# Swapping side chains on a minibinder against shikimate kinase

The target was shikimate kinase from Halolactibacillus, an enzyme that phosphorylates shikimate on the route to aromatic amino acids.

Target sequence: MTPIYLVGFMGSGKTTVGKALAELKQQPLIDLDQLIEQQEKKPITAIFKDDGEAYFRQVEHDALIQTFEYEGIVSTGGGVIERADNRAWLTDKQVVFLETPWSMIVERLKHDKTRPLWQQGLAEKEHLFNRRQPFYEEVSRCVIDTRISTPTELAKRIMTQLGR

Starting binder, 79 residues: QSNEVPLEEALQIAKNYLKGAPGISNKQFEEDFLKLIALYVDPKDEEKAAEEIEEILASMTPDQLDYFLDLEEYMFKIN

The predicted pose of the binder on its target:
């Protein structure tokens, strides 16, 4: 059984919906960033410190391709779609775009007390959000509006739309 | 282990990360980038830091901004 890939901006609910979907399907949730950290045996910030951005993007690409050998749900980082060969690879996979409006992402993240200054530069961060939206749409087989549903309801809709 | 990064380490991460941006870097961008990292990690005065962050981000080109924001996503992620 091929994996289901969840894409979307940070704060779109990829982890929460991914967990609900994994429970419903009785399959693992694979967090791509955690897989990279497990394989490199250090956190991504240490990868940036020791090896740099270009190296990270290459191992991210390699890890993405490797996930196809697994069964389960793959939660991707928000920037995974920035690299064109990642987008090309994803276009024929079971990809779900979790579409969350910018205002909801801001609301979810402004209550995060561990990042008191993240709220700065919201207009600039919205530009990043808007630039990424077409990429998420490009790679997705289906688009799930997250505005009015619980994670379990969203997971059930994903299963229905993918015929799984 | 704490997922928060000390200032000295954060600056080292940023310096090495900036090596990947030859097409969008100049001396001012590199200085602004490092100042942003310091303001996010060790603001000293949160209200003043917020003002400085807004000014620096507004001065960046779209490509420069994307490059900074990509690092910010990982720098402040809790694992």
């Amino acid at each position: 059984m091929t994996p289901i890939y969840l894409v979307g901006f940070m704060g779109s609910g990829k982890t929460t919906v991914g967990k609900a979907l994994a429970e419903l399907k009785q399959q693992p949730l694979i967090d791509l960033d955690q897989l990279i950290e497990q394989q490199e045996k250090k956190p991504i910030t240490a990868i940036f410190k020791d090896d740099g951005e270009a190296y990270f993007r290459q191992v991210e690409h390699d890890a993405l391709i490797q996930t196809f050998e697994y069964e389960g749900i793959v939660s991707t980082g928000g920037g995974v779609i920035e690299r064109a060969d990642n987008r090309a690879w994803l276009t024929d996979k079971q990809v779900v775009f979790l579409e969350t409006p910018w205002s909801m992402i801001v609301e979810r993240l402004k209550h995060d007390k561990t990042r008191p200054l993240w709220q700065q530069g919201l207009a600039e961060k919205e530009h990043l959000f808007n630039r990424r939206q077409p990429f998420y749409e490009e790679v997705s087989r289906c688009v799930i509006d997250t505005r009015i549903s619980t994670p379990t309801e969203l997971a059930k809709r994903i299963m229905t739309q993918l015929g799984r | 282990q704490s997922n928060e990064v000390p200032l000295e380490e954060a600056l080292q991460i940023a310096k090495n990360y900036l090596k990947g941006a030859p097409g969008i870097s100049n001396k001012q961008f590199e200085e602004d980038f490092l100042k942003l990292i310091a303001l996010y990690v060790d603001p000293k005065d949160e209200e003043k830091a917020a003002e400085e962050i807004e000014e620096i981000l507004a001065s960046m080109t779209p490509d420069q901004l994307d490059y900074f924001l990509d690092l910010e996503e990982y720098m402040f992620k809790i694992n």

The site spanned a largely helical stretch of the target from I44 to E60, a loop from D112 to G121, and the helix from E124 to R132. Charged side chains surrounded hydrophobic ones such as F48, L117 and L128. All structures and outcomes here were predicted by computation, and none was checked in the lab.

## 1. E72R

With E72R, the modelled interface deteriorated, so the starting binder stayed. E72, on binder helix 4, had formed a salt bridge with target K125. Arginine reversed the charge, plausibly turning attraction into repulsion, although the variant could not be placed reliably enough to read its contacts.

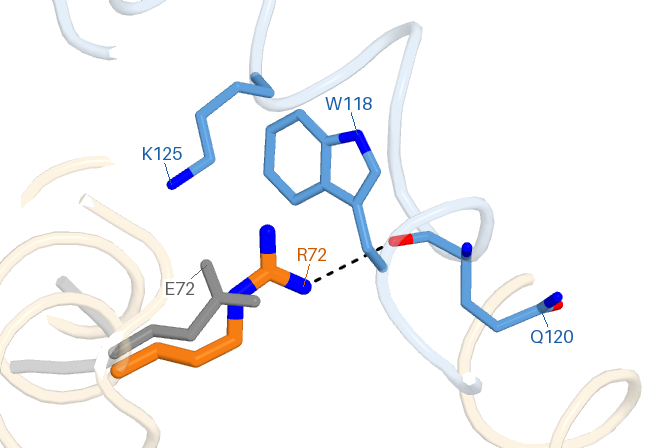
E72R near target W118, Q120 and K125, with the old side chain gray, the new one orange and target residues blue. These views use one predicted model apiece and draw its polar contacts as dashes; only those that persist from model to model count as bonds in the text.

## 2. L57F + Y74N

L57F + Y74N gave a predicted loss and was dropped. Binder L57, on helix 3, had rested against target E124, while Y74, on helix 4, lay against target I44, F48 and F56. No dependable binding geometry emerged. A small polar asparagine would cover that hydrophobic patch poorly, but the bulkier F57 could also have contributed.

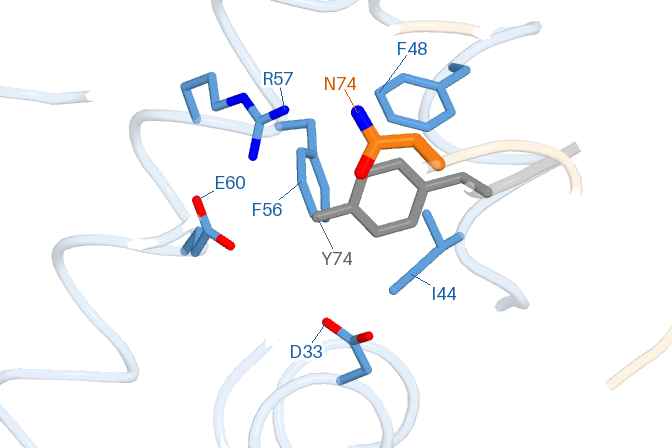
Y74N with target D33, I44, F48, F56, R57 and E60.

## 3. Y17N + K77A

The pair Y17N + K77A made the modelled interface worse and was not kept. On binder helix 1, Y17 had contacted target F48 and E53; in the binder's tail, K77 had paired with target D33. The variant's placement was uncertain. It gave up both an aromatic surface and a positive charge, and either might have mattered.

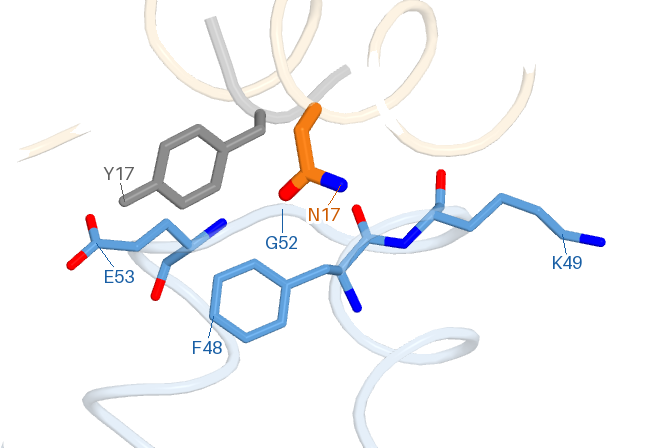
Y17N beside target F48, K49, G52 and E53.

## 4. E4D + Q12D

E4D + Q12D produced a predicted gain and became the best design so far. Binder position 4, in the opening loop, had no consistent target contact before or after. Position 12, on helix 1, leaned against target K49 as either glutamine or aspartate. A negative charge beside that lysine may have helped, though no new salt bridge appeared and neither swap was tried alone.

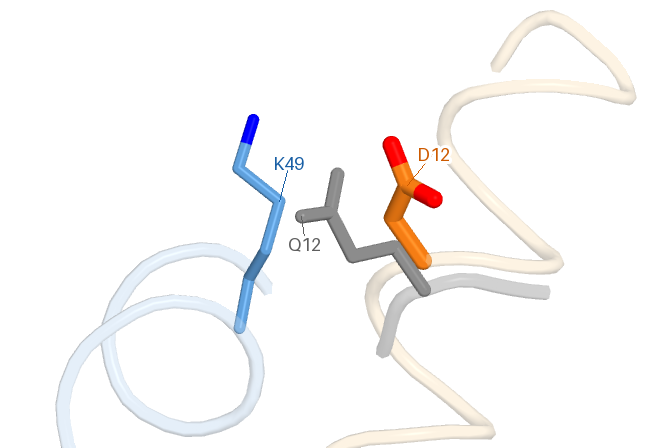
Q12D next to target K49.

## 5. Y67D + E73L

Under Y67D + E73L the modelled interface deteriorated sharply, and both swaps were discarded. On binder helix 4, Y67 had lain against target E53, while E73 touched target M10 and formed a salt bridge with R132. The new complex was too uncertain to interpret. Aspartate could have been repelled by E53, and leucine offered nothing polar to R132, but their effects could not be separated.

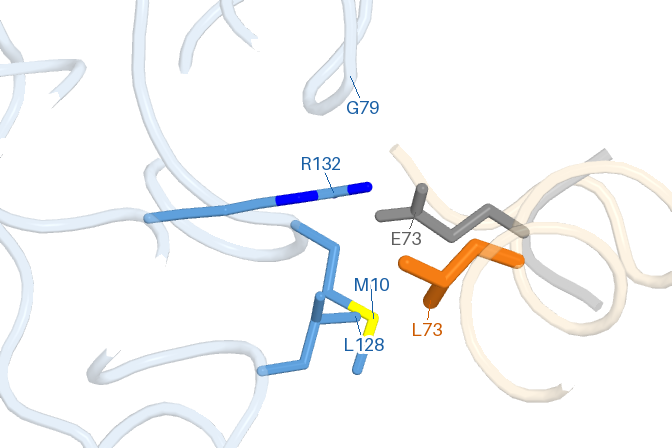
E73L among target M10, G79, L128 and R132.

## 6. Y17W + A58H

A predicted loss followed Y17W + A58H, so the best design so far was unchanged. Binder Y17 had sat against target F48 and E53, and A58, on helix 3, had only grazed target E124. Both replacements were larger, making crowding a possibility, but there was no trustworthy arrangement in which to check it.

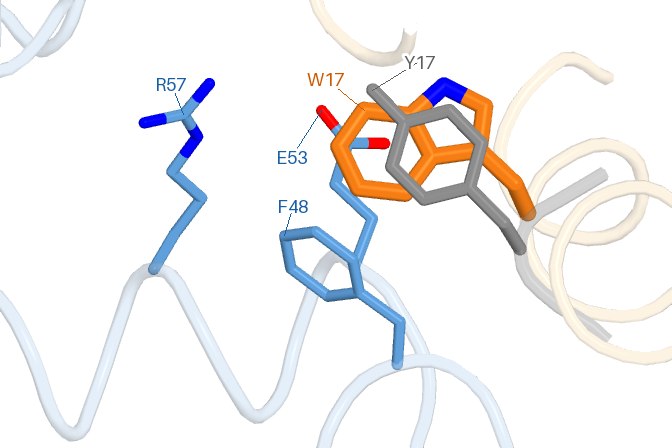
Y17W with target F48, E53 and R57.

## 7. V5I + E73Q

The modelled interface improved with V5I + E73Q, and both swaps were carried forward. In the binder's opening loop, V5 had made no lasting contact, whereas the longer isoleucine just reached target T45. Q73 gave up the salt bridge with target R132 and only brushed M10 and G78.

Elsewhere, binder D66 picked up target L128 and binder I78 met target R115. An unfavorable approach to target E82 shifted from binder D70 to D66. These mixed changes did not clearly explain the gain, but they showed that the salt bridge from position 73 was dispensable in this combination.

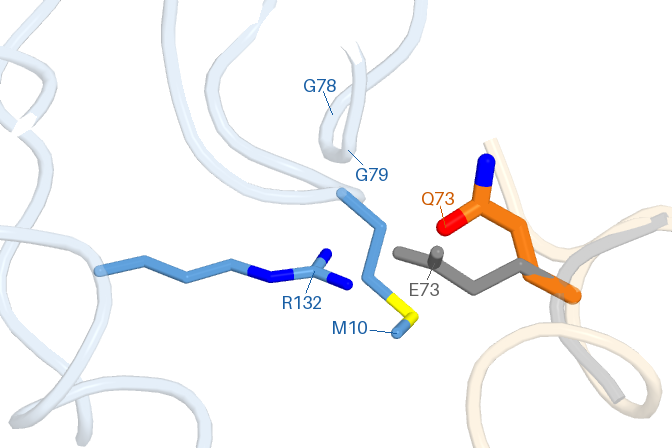
E73Q near target M10, G78, G79 and R132.

## 8. Y17M + A49V

Y17M + A49V brought a large predicted loss and was set aside. Methionine replaced the binder ring that had met target F48 and E53, while valine enlarged binder A49, a helix 3 residue in light contact with target L117. The variant had no credible placement. Every replacement of Y17 had fared poorly, which suggested that tyrosine fitted especially well, although each had come with another swap.

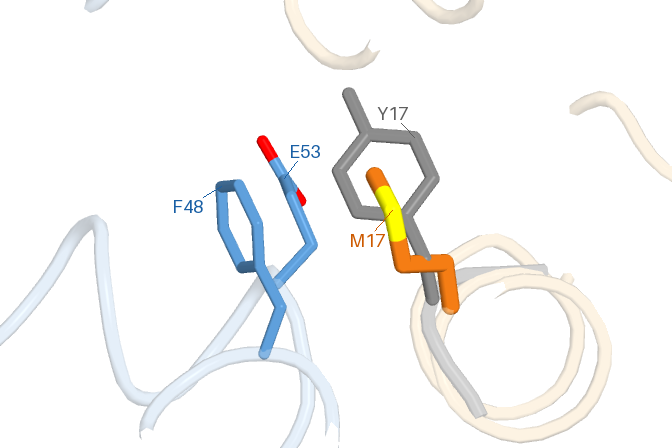
Y17M beside target F48 and E53.

## 9. E9P + L71V

With E9P + L71V, the modelled interface became much worse, and neither swap was retained. Binder E9, on helix 1, had lightly touched target K49; proline made no consistent contact. On helix 4, L71 had nestled against target F48, which the shorter valine hardly reached.

Binder I13 also lost target K49, N16 lost its hydrogen bond to the F48 backbone, and D66 lost L128. Proline may have distorted helix 1, while valine probably left F48 less well covered.

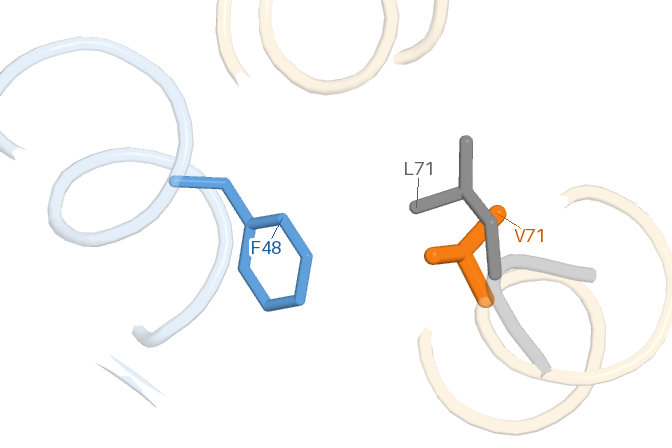
L71V next to target F48.

## 10. S2N

S2N left the modelled interface essentially unchanged and was not adopted. The serine, near the binder's N terminus, had no regular partner, and asparagine merely skimmed target T114. Exchanging small polar residues at this fringe seemed to matter little.

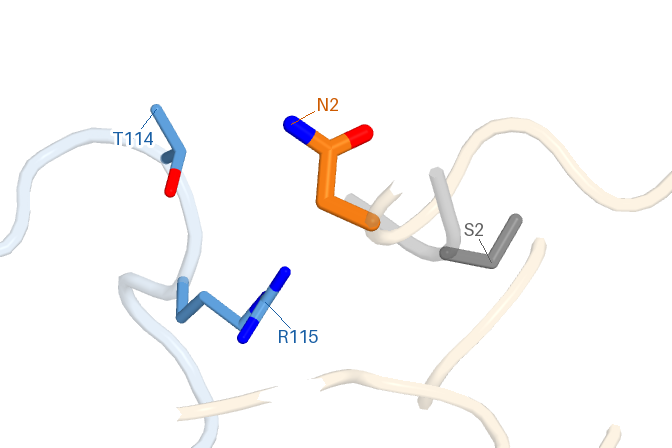
S2N near target T114 and R115, with the old binder superimposed on the new pose.

## 11. I13L + D66W

The result of I13L + D66W was a predicted loss, and the pair was dropped. On binder helix 1, L13 kept the contacts with target T45 and K49 and added F48. On helix 4, D66 had touched target L128 and formed a salt bridge with R131, while sitting near the like-charged E82. Tryptophan spread across G79, E82, L128 and R132 but gave up that bridge.

Binder P62 gained contact with target R131. However, binder D70 came close to the negative target E53, the N16 hydrogen bond to the F48 backbone vanished, and so did the bridge from binder E72 to target K125. The extra surface apparently did not make up for the disrupted polar pairings.

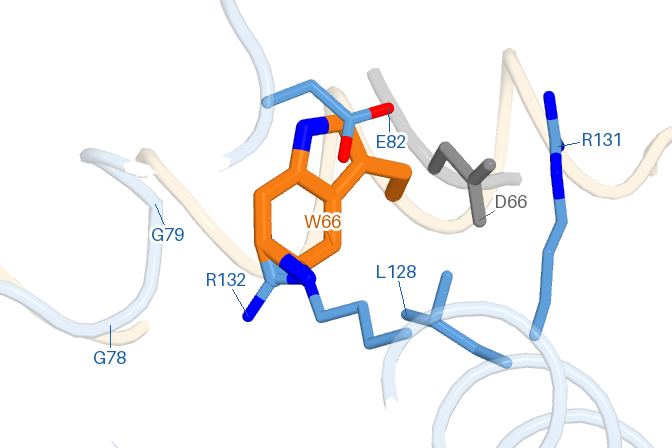
D66W amid target G78, G79, E82, L128, R131 and R132.

## 12. D63N + L69F

D63N + L69F worsened the modelled interface and went no further. On binder helix 4, D63 had formed a salt bridge with target R131, whereas neutral asparagine found no stable partner. F69 kept leucine's contacts with target K125 and L128 and added E124. Losing the charge pair was a plausible cause, though the larger ring could also have fitted badly.

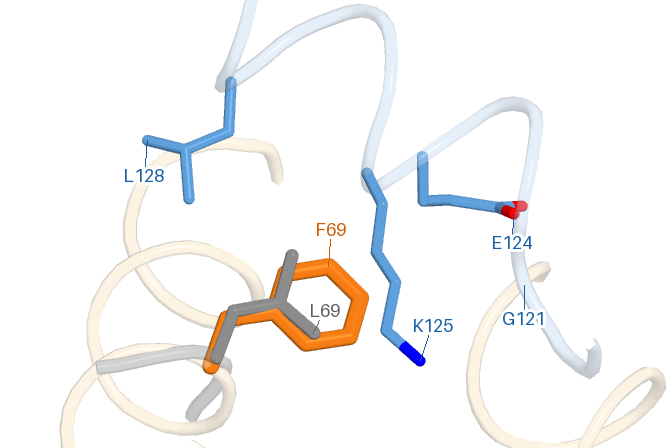
L69F with target G121, E124, K125 and L128.

## 13. D63W

On its own, D63W gave a predicted loss, leaving the best design so far in place. The salt bridge with target R131 disappeared, tryptophan made no sustained contact in return, and binder I78 lost target R115. Together with the asparagine variant, this suggested that position 63 benefited from a negative charge.

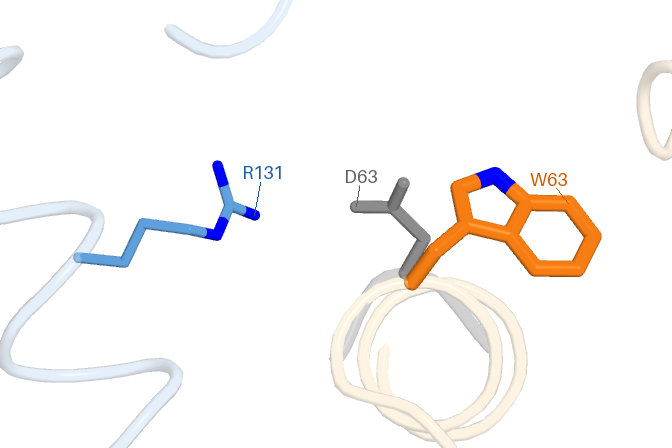
D63W next to target R131.

## 14. D12F + L71K

The modelled interface deteriorated with D12F + L71K, so neither was kept. Binder F12 still lay against target K49, but without a complementary charge. K71 left target F48 and formed a salt bridge with E53, at the price of approaching the positive R57.

Binder Y67 and Y74 gained hydrogen bonds to target E53 and E60, respectively, and E9 settled against K49, while N16 lost its close fit with K49 and D66 moved away from E82 and L128. As with valine, reduced coverage of F48 may have hurt, although both position 71 swaps had companions.

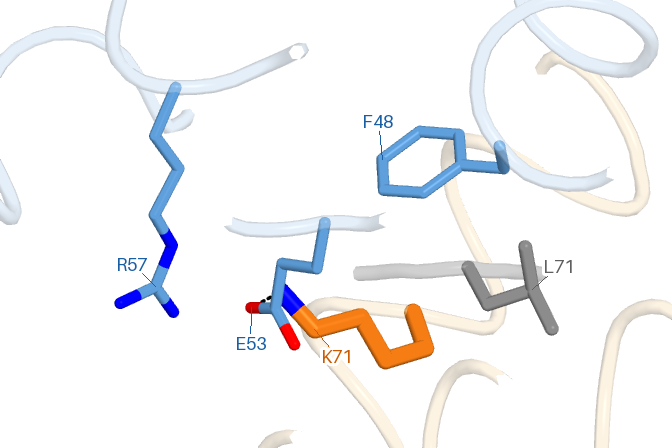
L71K among target F48, E53 and R57.

## 15. L65A

L65A delivered a large predicted gain and became the best design so far. On binder helix 4, alanine still touched target E124, as leucine had. Binder L69 now reached E124 too, E9 formed a salt bridge with target K49, I13 regained F48, and D66 no longer sat close to E82. Because this swap came alone, the gain belonged to it. Removing hydrophobic bulk beside a charged residue may have let the whole binder seat better.

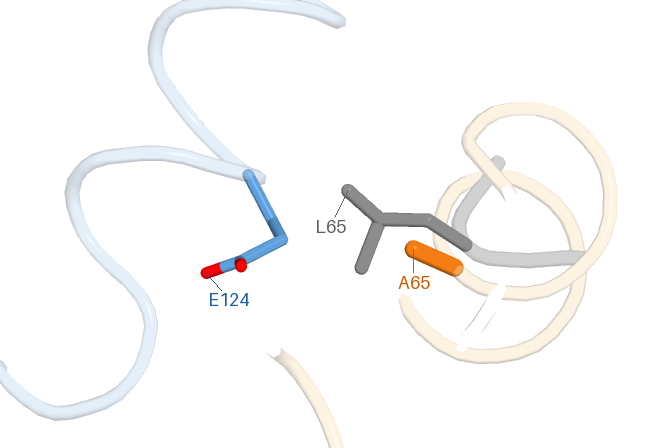
L65A beside target E124.

## The final design

The best design overall carried E4D + V5I + Q12D + L65A + E73Q. Its modelled interface was confidently placed and much improved over the start.

Final sequence: QSNDIPLEEALDIAKNYLKGAPGISNKQFEEDFLKLIALYVDPKDEEKAAEEIEEILASMTPDQADYFLDLEQYMFKIN

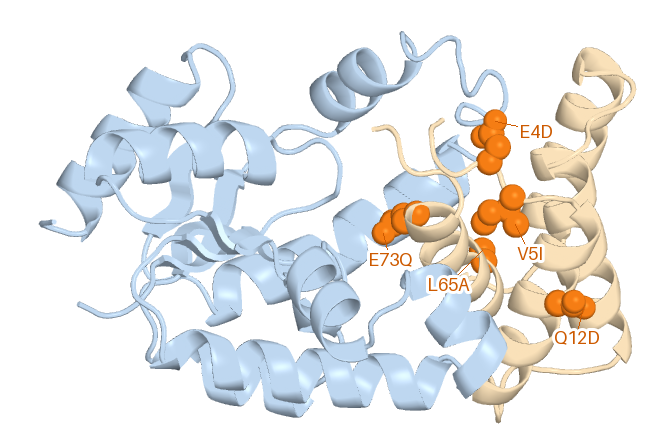
The whole final complex, with the target pale blue, the binder pale orange and side chains that differ from the start shown as orange spheres.

## What this target wants from a binder

The predictions favored covering target F48 with hydrophobic and aromatic side chains: binder I13, Y17, L71 and Y74, with Y74 also reaching I44 and F56. Nearby, binder N16 hydrogen-bonded to the target backbone, and acidic E9 and D12 flanked K49. Binder Y40 and I53 covered target L117, though neither was varied.

Along helix 4 and the tail, the favored design matched charges: binder D66 with target R131, D70 with R132, E72 with K125, and K77 with D33. Aspartate also looked preferable at 63, although its salt bridge was not seen in the final complex. Position 73 accepted neutral, polar glutamine, and position 65 did much better with alanine than leucine.

The predictions argued against reversing the charge at 72 or putting tryptophan at 63. More tentatively, since those swaps came in pairs, they disfavored replacing Y17, L71 or Y74, placing an acid near target E53, putting proline in helix 1, and adding bulk at binder positions 57, 58, 66 or 69.